# Mutational analysis of a nanobody designed against RsfS

The starting design was a 120-residue nanobody modelled against the bacterial ribosomal silencing factor RsfS, with all three CDRs and part of its framework lying on the target.

Target sequence: MAVTPFELARIAAVAADDKKAKDILVLDLSDQTDVCDYFVICTGDNARMADSIVDEIREKIRKNTGLSPLSTEGREGLKWILVDYGSVVVHVFQPEVRDYYRLERLWEDAPRVDVGLEA

Starting nanobody: EVQLVESGGGLVQAGGSLRLSCAASGFTGRILITDWYRQAPGKQRVVVASIFRNGTTIYSNSVKGRFTISRDNAKNTVYLQMNSLKPEDTAVYYCAAAYEDENYDIGIYWGQGTQVTVSS

Predicted starting complex, target first:
Amino acid sequence: MAVTPFELARIAAVAADDKKAKDILVLDLSDQTDVCDYFVICTGDNARMADSIVDEIREKIRKNTGLSPLSTEGREGLKWILVDYGSVVVHVFQPEVRDYYRLERLWEDAPRVDVGLEA
Amino acid sequence: EVQLVESGGGLVQAGGSLRLSCAASGFTGRILITDWYRQAPGKQRVVVASIFRNGTTIYSNSVKGRFTISRDNAKNTVYLQMNSLKPEDTAVYYCAAAYEDENYDIGIYWGQGTQVTVSS
Repeated sequence: MAVTPFELARIAAVAADDKKAKDILVLDLSDQTDVCDYFVICTGDNARMADSIVDEIREKIRKNTGLSPLSTEGREGLKWILVDYGSVVVHVFQPEVRDYYRLERLWEDAPRVDVGLEA
Repeated sequence: EVQLVESGGGLVQAGGSLRLSCAASGFTGRILITDWYRQAPGKQRVVVASIFRNGTTIYSNSVKGRFTISRDNAKNTVYLQMNSLKPEDTAVYYCAAAYEDENYDIGIYWGQGTQVTVSS
């Protein structure tokens, strides 16, 4: 059985949490787009942390599902990294860009999803 | 100098269509996302559609199924195809873009706006 979009989003969020990402948020976009189901949004405090979060997400998803990203954007600058898995798109920000652009506030009508992360 | 210029607005009857354009110039780096916002008289500016560099598109509930955002990379232009227009769609439409420069610094830029008026 193939992994569900929710399971994929949960794996990404757990991986981000394991690497101490902050402000982890999962948005359900099923009413706003036909091209993906979830955004997973989080913050790494600096470039090294942001890159490490992306590496952990990719490793955990590969290990648990066998999937690789369809594309990865922003690894050159590490200020806003987008990792596209099709049904799930992962956004890793450094704090300044997270605060400046506010992607989750732009689409605040999208439901937040509880994926069971420890506080 | 980074510039976004909207065009294609106008007066249209309900049920009609318009295609808005957002042409970008003066960029030496990458556009990460382009948004269309609208602001109706006396209302707050709200997002209606977004297109990400990877091609992901997102729509507000009020326009999904009627509006289509698209991009022509050769022309550095993003479009908003607006079909089945309603009087409620009357607003000034703005494009905005998040741009990553050659030093990987990210900024947000706005166009001047284009008026769309939908008559009943």

Residues are numbered sequentially along each chain, without an antibody scheme. CDR1 rested on target Trp80 and Tyr101, while CDR2 covered the strand residues Phe39, Leu82 and His91 and ran alongside the target loop carrying Gln32. CDR3 reached target Glu76, Lys79 and the helix bearing Tyr100, and the framework met target Leu106 and Trp107.

All structures were computed, and every effect on binding was a model's judgement of the interface, never a measurement. Each candidate was made from, and compared with, the best design so far, called the baseline.

1. I33V/I58V, which trimmed one isoleucine in CDR1 and another in CDR2, scored above the starting design and became the baseline. Val33 still lay against target Trp80 and Tyr101, and Val58 against target Gln32, Phe39 and Trp107. The unchanged partners left the gain unexplained, and neither mutation could be credited alone.

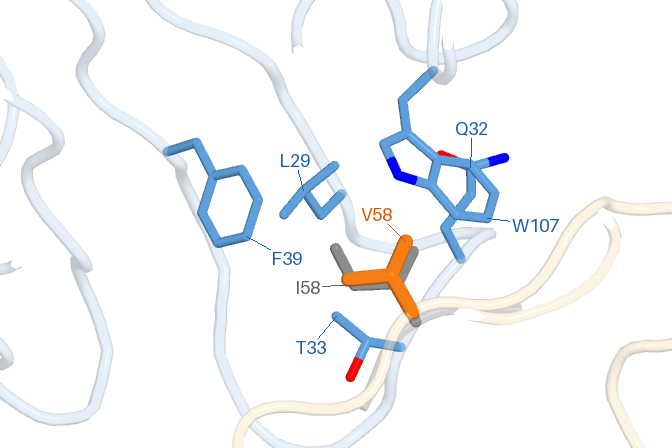
I58V among target Leu29, Gln32, Thr33, Phe39 and Trp107, with the old side chain gray, the new one orange and target residues blue. Each close-up shows one of several predicted models, with close polar atoms joined by dashes; only those that persist from model to model count as bonds in the text.

2. R30I/I108E, in CDR1 and CDR3, scored level with the baseline and was not kept. Arg30 had formed a salt bridge with target Glu76, and Ile108 had rested on target Tyr100 and Tyr101. Neither replacement held a stable contact, and the structures did not reveal why these losses carried no apparent cost.

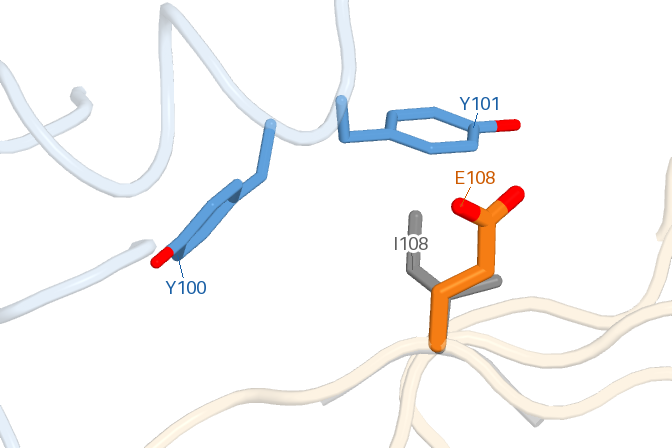
I108E beside target Tyr100 and Tyr101.

3. L32R in CDR1 made the nanobody more likely to bind, by the model, and was carried forward. Leucine had touched only target Trp80. Arginine kept that contact, hydrogen-bonded to the Trp80 backbone and formed a salt bridge with target Glu73. Its long stem and charged tip plausibly suited an aromatic ring next to an acid. Elsewhere, binder Ile106 gained contact with Trp80, while binder Lys64 and Tyr104 each lost a hydrogen bond.

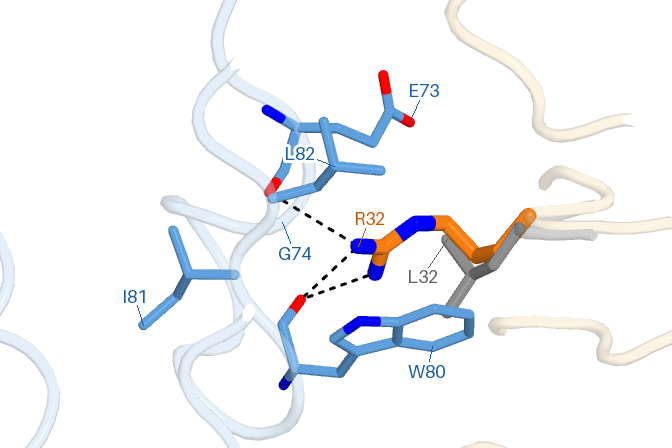
L32R with target Glu73, Gly74, Trp80, Ile81 and Leu82.

4. Y104I in CDR3 scored below the baseline and was dropped. Tyrosine had covered both Glu76 and Gly77 in a target loop, whereas isoleucine reached only Gly77. The shorter side chain, branched close to the backbone, may have been unable to span this stretch.

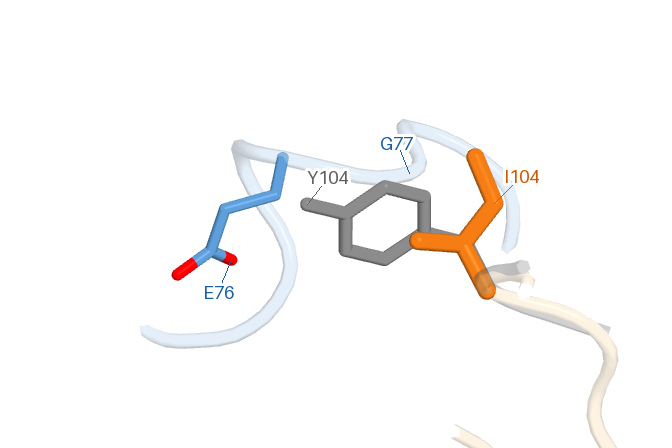
Y104I beside target Glu76 and Gly77.

5. With R32Y in CDR1, the model judged binding less likely, so arginine stayed. Tyrosine preserved the packing and backbone hydrogen bond with target Trp80 and touched target Gly74, but gave up the salt bridge to Glu73. Binder Ile106 also lost contact with Trp80. The large, rigid ring may have fitted this site less comfortably.

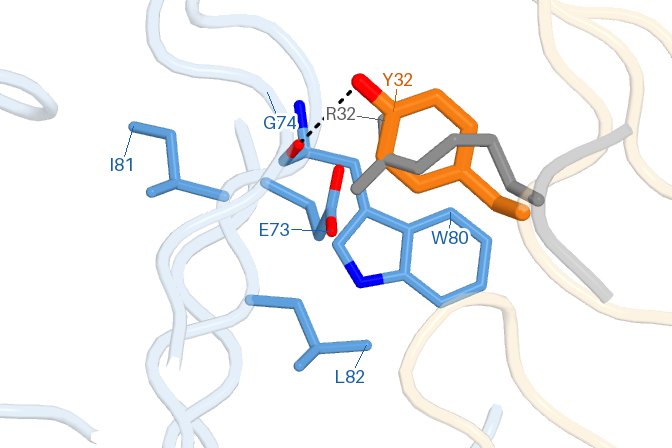
R32Y near target Glu73, Gly74 and Trp80.

6. V58L in CDR2 scored above the baseline and was adopted. Like valine, leucine met target Phe39 and Trp107, but it exchanged Gln32 for Leu29 and Thr33. Its longer reach probably filled this largely hydrophobic recess better. Binder Lys64 also regained its hydrogen bond to the backbone of target Ser30.

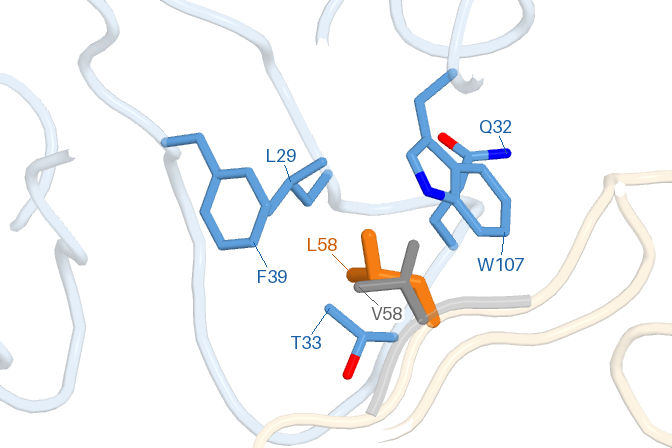
V58L among target Leu29, Gln32, Thr33, Phe39 and Trp107.

7. F52L/G107P, in CDR2 and CDR3, scored far below the baseline and was rejected. Phe52 had nestled against target Phe39, Trp80 and His91, while Gly107 had only grazed target Tyr100. The model could not place this candidate reliably. Lost aromatic packing or proline's constraint on the backbone could have been responsible, but the two were not tested separately.

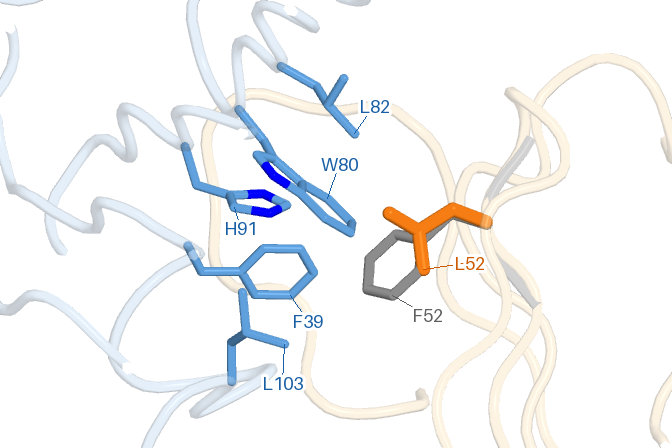
F52L laid onto the earlier design's pose, near target Phe39, Trp80 and His91.

8. L58I/I108E, also in CDR2 and CDR3, was far less likely to bind, by the model, and was discarded. Leu58 had occupied the recess by target Phe39 and Trp107, and Ile108 had covered target Tyr100 and Tyr101. No dependable arrangement of the complex emerged. Both replacements had appeared in earlier designs without such a collapse, so their effect may have depended on the combination or the surrounding sequence.

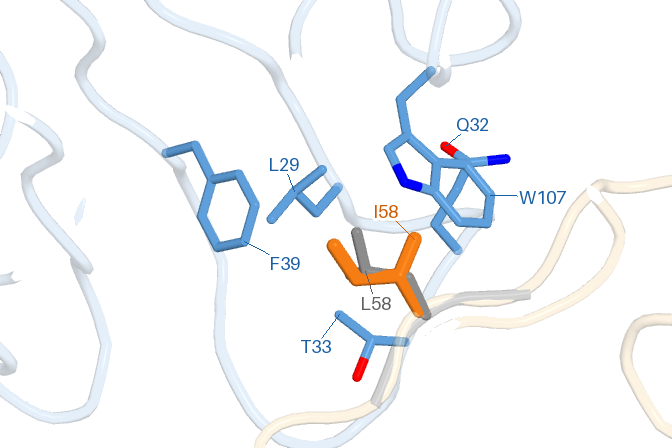
L58I superimposed on the earlier design's pose, near target Leu29, Thr33, Phe39 and Trp107.

9. R53S in CDR2 scored about the same as the baseline, which stood. Arginine had leaned against target Glu73, and serine hydrogen-bonded to it instead, while binder Phe52 picked up target Leu103. A positive charge therefore seemed unnecessary at this position.

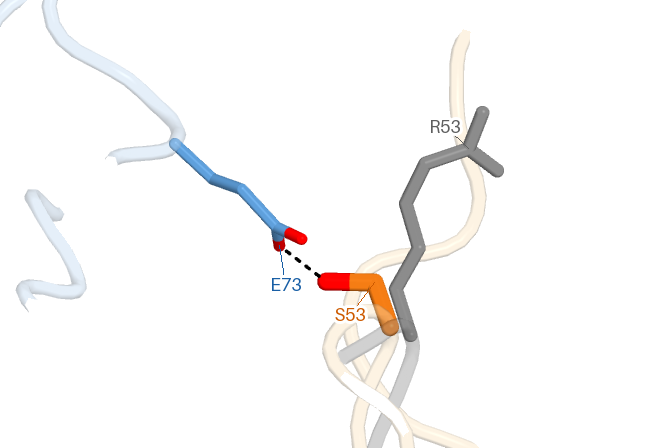
R53S beside target Glu73.

10. I106V in CDR3 left the prediction essentially unchanged and was not retained. Isoleucine had bridged target Trp80 and Val97, whereas the smaller valine touched only Val97. The extra reach to the tryptophan apparently contributed little.

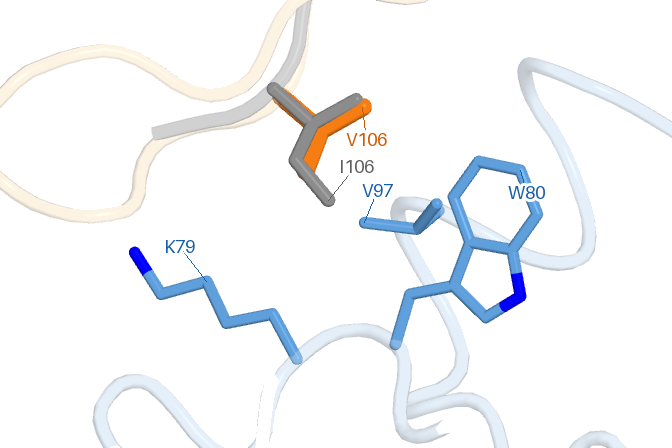
I106V with target Lys79, Trp80 and Val97.

11. D105E in CDR3 scored on a par with the baseline, and aspartate stayed. Both acids formed a salt bridge with target Lys79, whose flexible side chain could presumably accommodate the added length of glutamate.

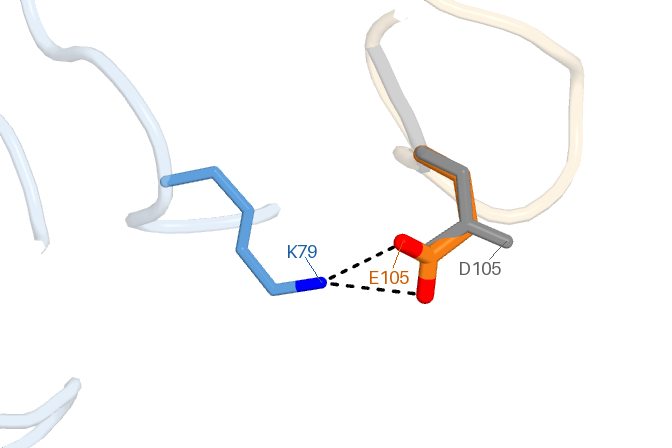
D105E beside target Lys79.

12. I108S in CDR3 scored far below the baseline and was rejected. Isoleucine had lain across the rings of target Tyr100 and Tyr101, and with serine the model found no convincing placement for the nanobody. Losing hydrophobic cover on this helix was a plausible cause. However, glutamate had been tolerated here in candidate 2, so the dependence on isoleucine seemed to vary with the rest of the sequence.

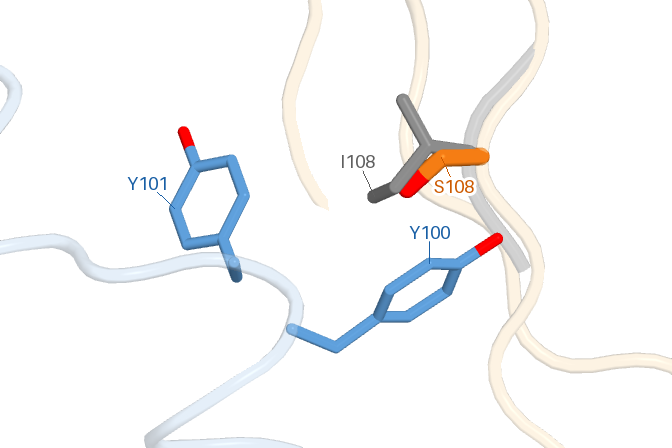
I108S laid onto the earlier design's pose, beside target Tyr100 and Tyr101.

13. Y104L in CDR3 was about as likely to bind as the baseline, by the model, and was not adopted. Leucine maintained tyrosine's contacts with target Glu76 and Gly77, and its backbone hydrogen-bonded to target Lys79. Binder Arg30 also formed a salt bridge with Glu76. The contrast with isoleucine suggested that reaching both loop residues mattered more than having a ring.

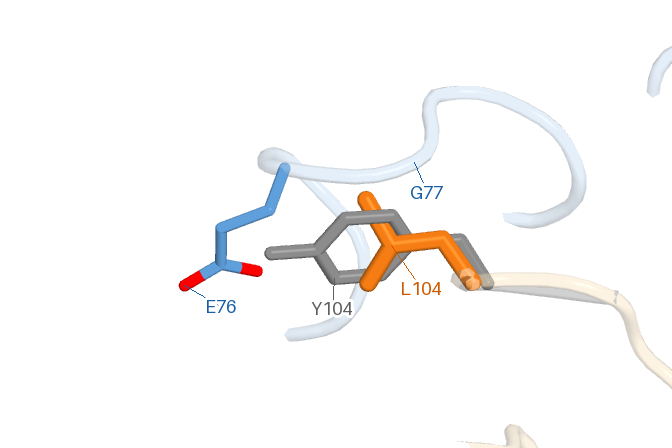
Y104L beside target Glu76 and Gly77.

14. G107D in CDR3 scored level with the baseline, so glycine remained. Either residue merely brushed target Tyr100. The position appeared peripheral enough to accept a charged side chain without gain or penalty.

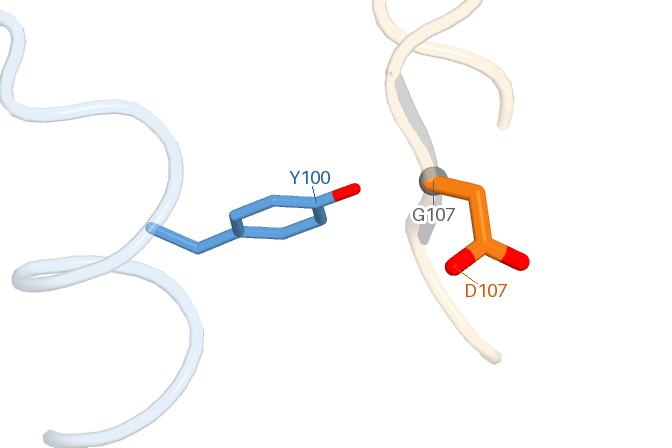
G107D near target Tyr100.

15. D105I in CDR3 made no appreciable difference to the prediction and was set aside. The salt bridge to target Lys79 disappeared, and isoleucine found no lasting partner. That ion pair seemed dispensable, as is often the case when water competes for surface charges.

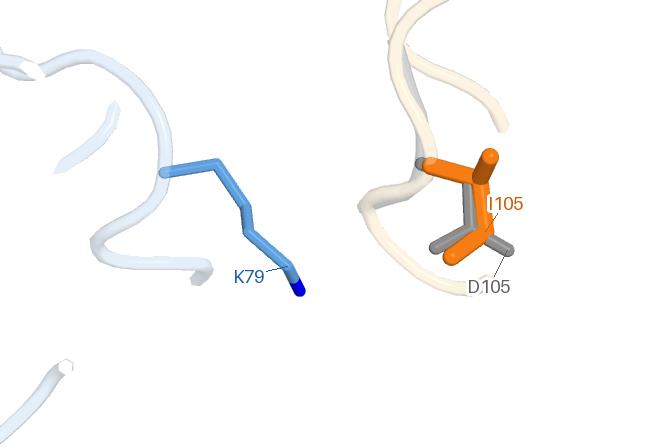
D105I near target Lys79.

16. V33M/Y104K, in CDR1 and CDR3, scored far below the baseline and was dropped. Methionine kept valine's contacts with target Trp80 and Tyr101 and extended to Leu103. Lysine touched target Gly77 but lost Glu76, despite their opposite charges. Crowding at position 33, poorer loop coverage at 104, or both could have accounted for the fall.

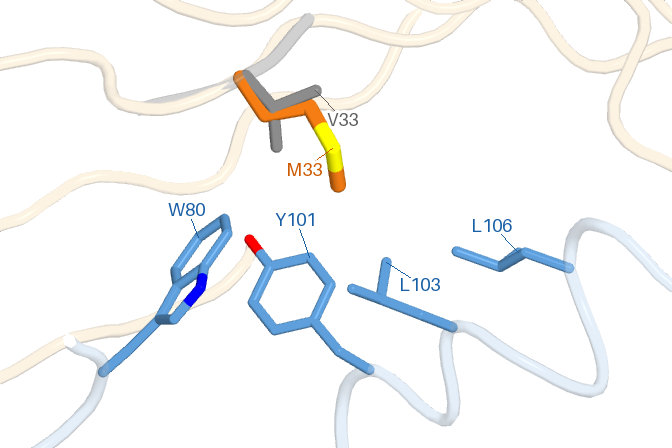
V33M among target Trp80, Tyr101, Leu103 and Leu106.

17. R32H in CDR1 scored about even with the baseline, which was retained. Histidine rested on target Trp80 without arginine's salt bridge or hydrogen bond, and binder Ile106 lost its Trp80 contact. Meanwhile, binder Ser50 gained a hydrogen bond to target Trp107, and binder Phe52 reached target Leu82 and Leu103, perhaps in compensation. Loss of the salt bridge alone thus could not explain the earlier result with tyrosine.

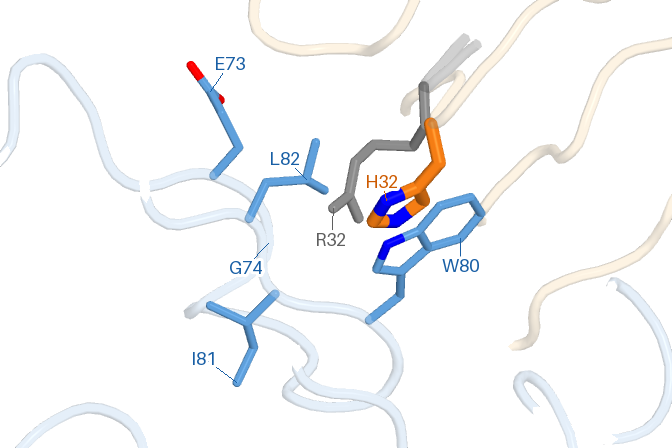
R32H near target Glu73, Trp80 and Leu82.

18. S50W in CDR2 made binding far less likely, by the model, and was rejected. Serine had sat against target Trp107, whereas tryptophan met target Leu106. In the binder framework, Tyr37 and Val47 both lost target Leu106, and Val47 also lost Trp107. The bulky ring probably wedged these surfaces apart, and new contacts from binder Phe52 to target Leu103 and binder Leu58 to target Leu106 did not make up for it.

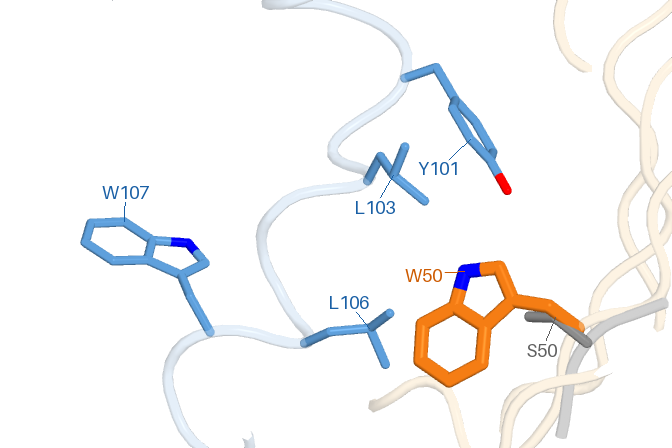
S50W among target Tyr101, Leu103, Leu106 and Trp107.

19. Y104F in CDR3 scored much like the baseline and did not replace it. Phenylalanine covered target Glu76 and Gly77 as tyrosine had, suggesting that the hydroxyl group added little.

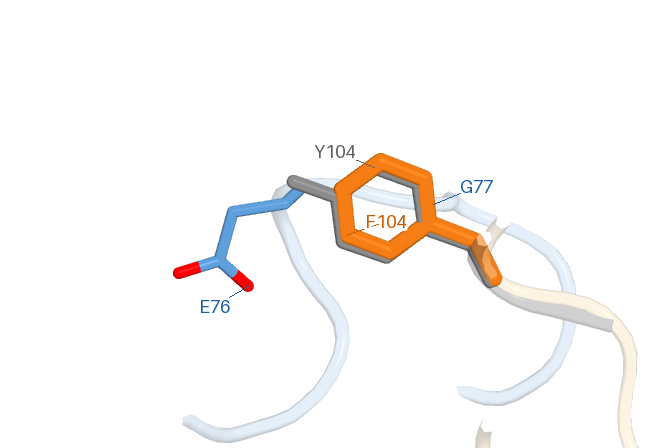
Y104F beside target Glu76 and Gly77.

The best design overall was candidate 6, which carried L32R/I33V/I58L relative to the start. It scored far above the starting design, and its interface was predicted with confidence.

Final nanobody: EVQLVESGGGLVQAGGSLRLSCAASGFTGRIRVTDWYRQAPGKQRVVVASIFRNGTTLYSNSVKGRFTISRDNAKNTVYLQMNSLKPEDTAVYYCAAAYEDENYDIGIYWGQGTQVTVSS

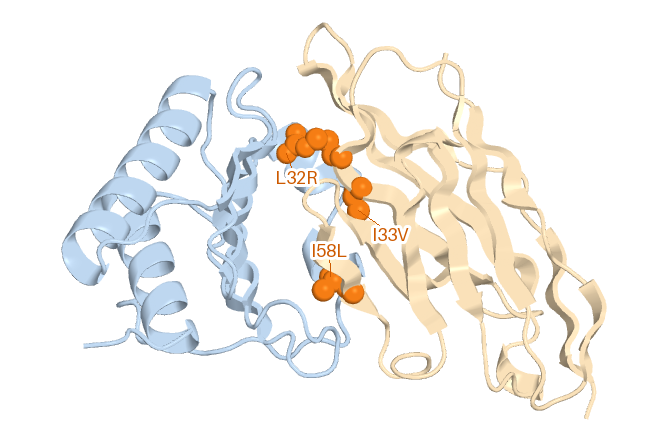
The final complex, with RsfS pale blue, the nanobody pale orange and the side chains that differ from the start as orange spheres.

Taken together, the predictions favored close hydrophobic packing on the aromatic surface of RsfS. Leucine was preferred to valine at binder position 58, against target Leu29, Phe39 and Trp107, and isoleucine was the safest choice at 108, over target Tyr100 and Tyr101. Binder Val33 and Phe52 completed this core, although both positions were changed only in pairs. At position 32, arginine or histidine suited the site beside target Trp80. Position 50 favored the small serine, which appeared to let the framework reach target Leu106 and Trp107, and position 104 favored tyrosine, phenylalanine or leucine, each spanning target Glu76 and Gly77.

Binder positions 53, 105 and 106 tolerated the substitutions tried, and 107 accepted aspartate. The predictions argued against tryptophan at 50, serine at 108, tyrosine at 32 and isoleucine at 104, and against the pairs F52L/G107P, L58I/I108E and V33M/Y104K. On the whole, they favored side chains of fitting size and shape over the preservation of any one salt bridge tested.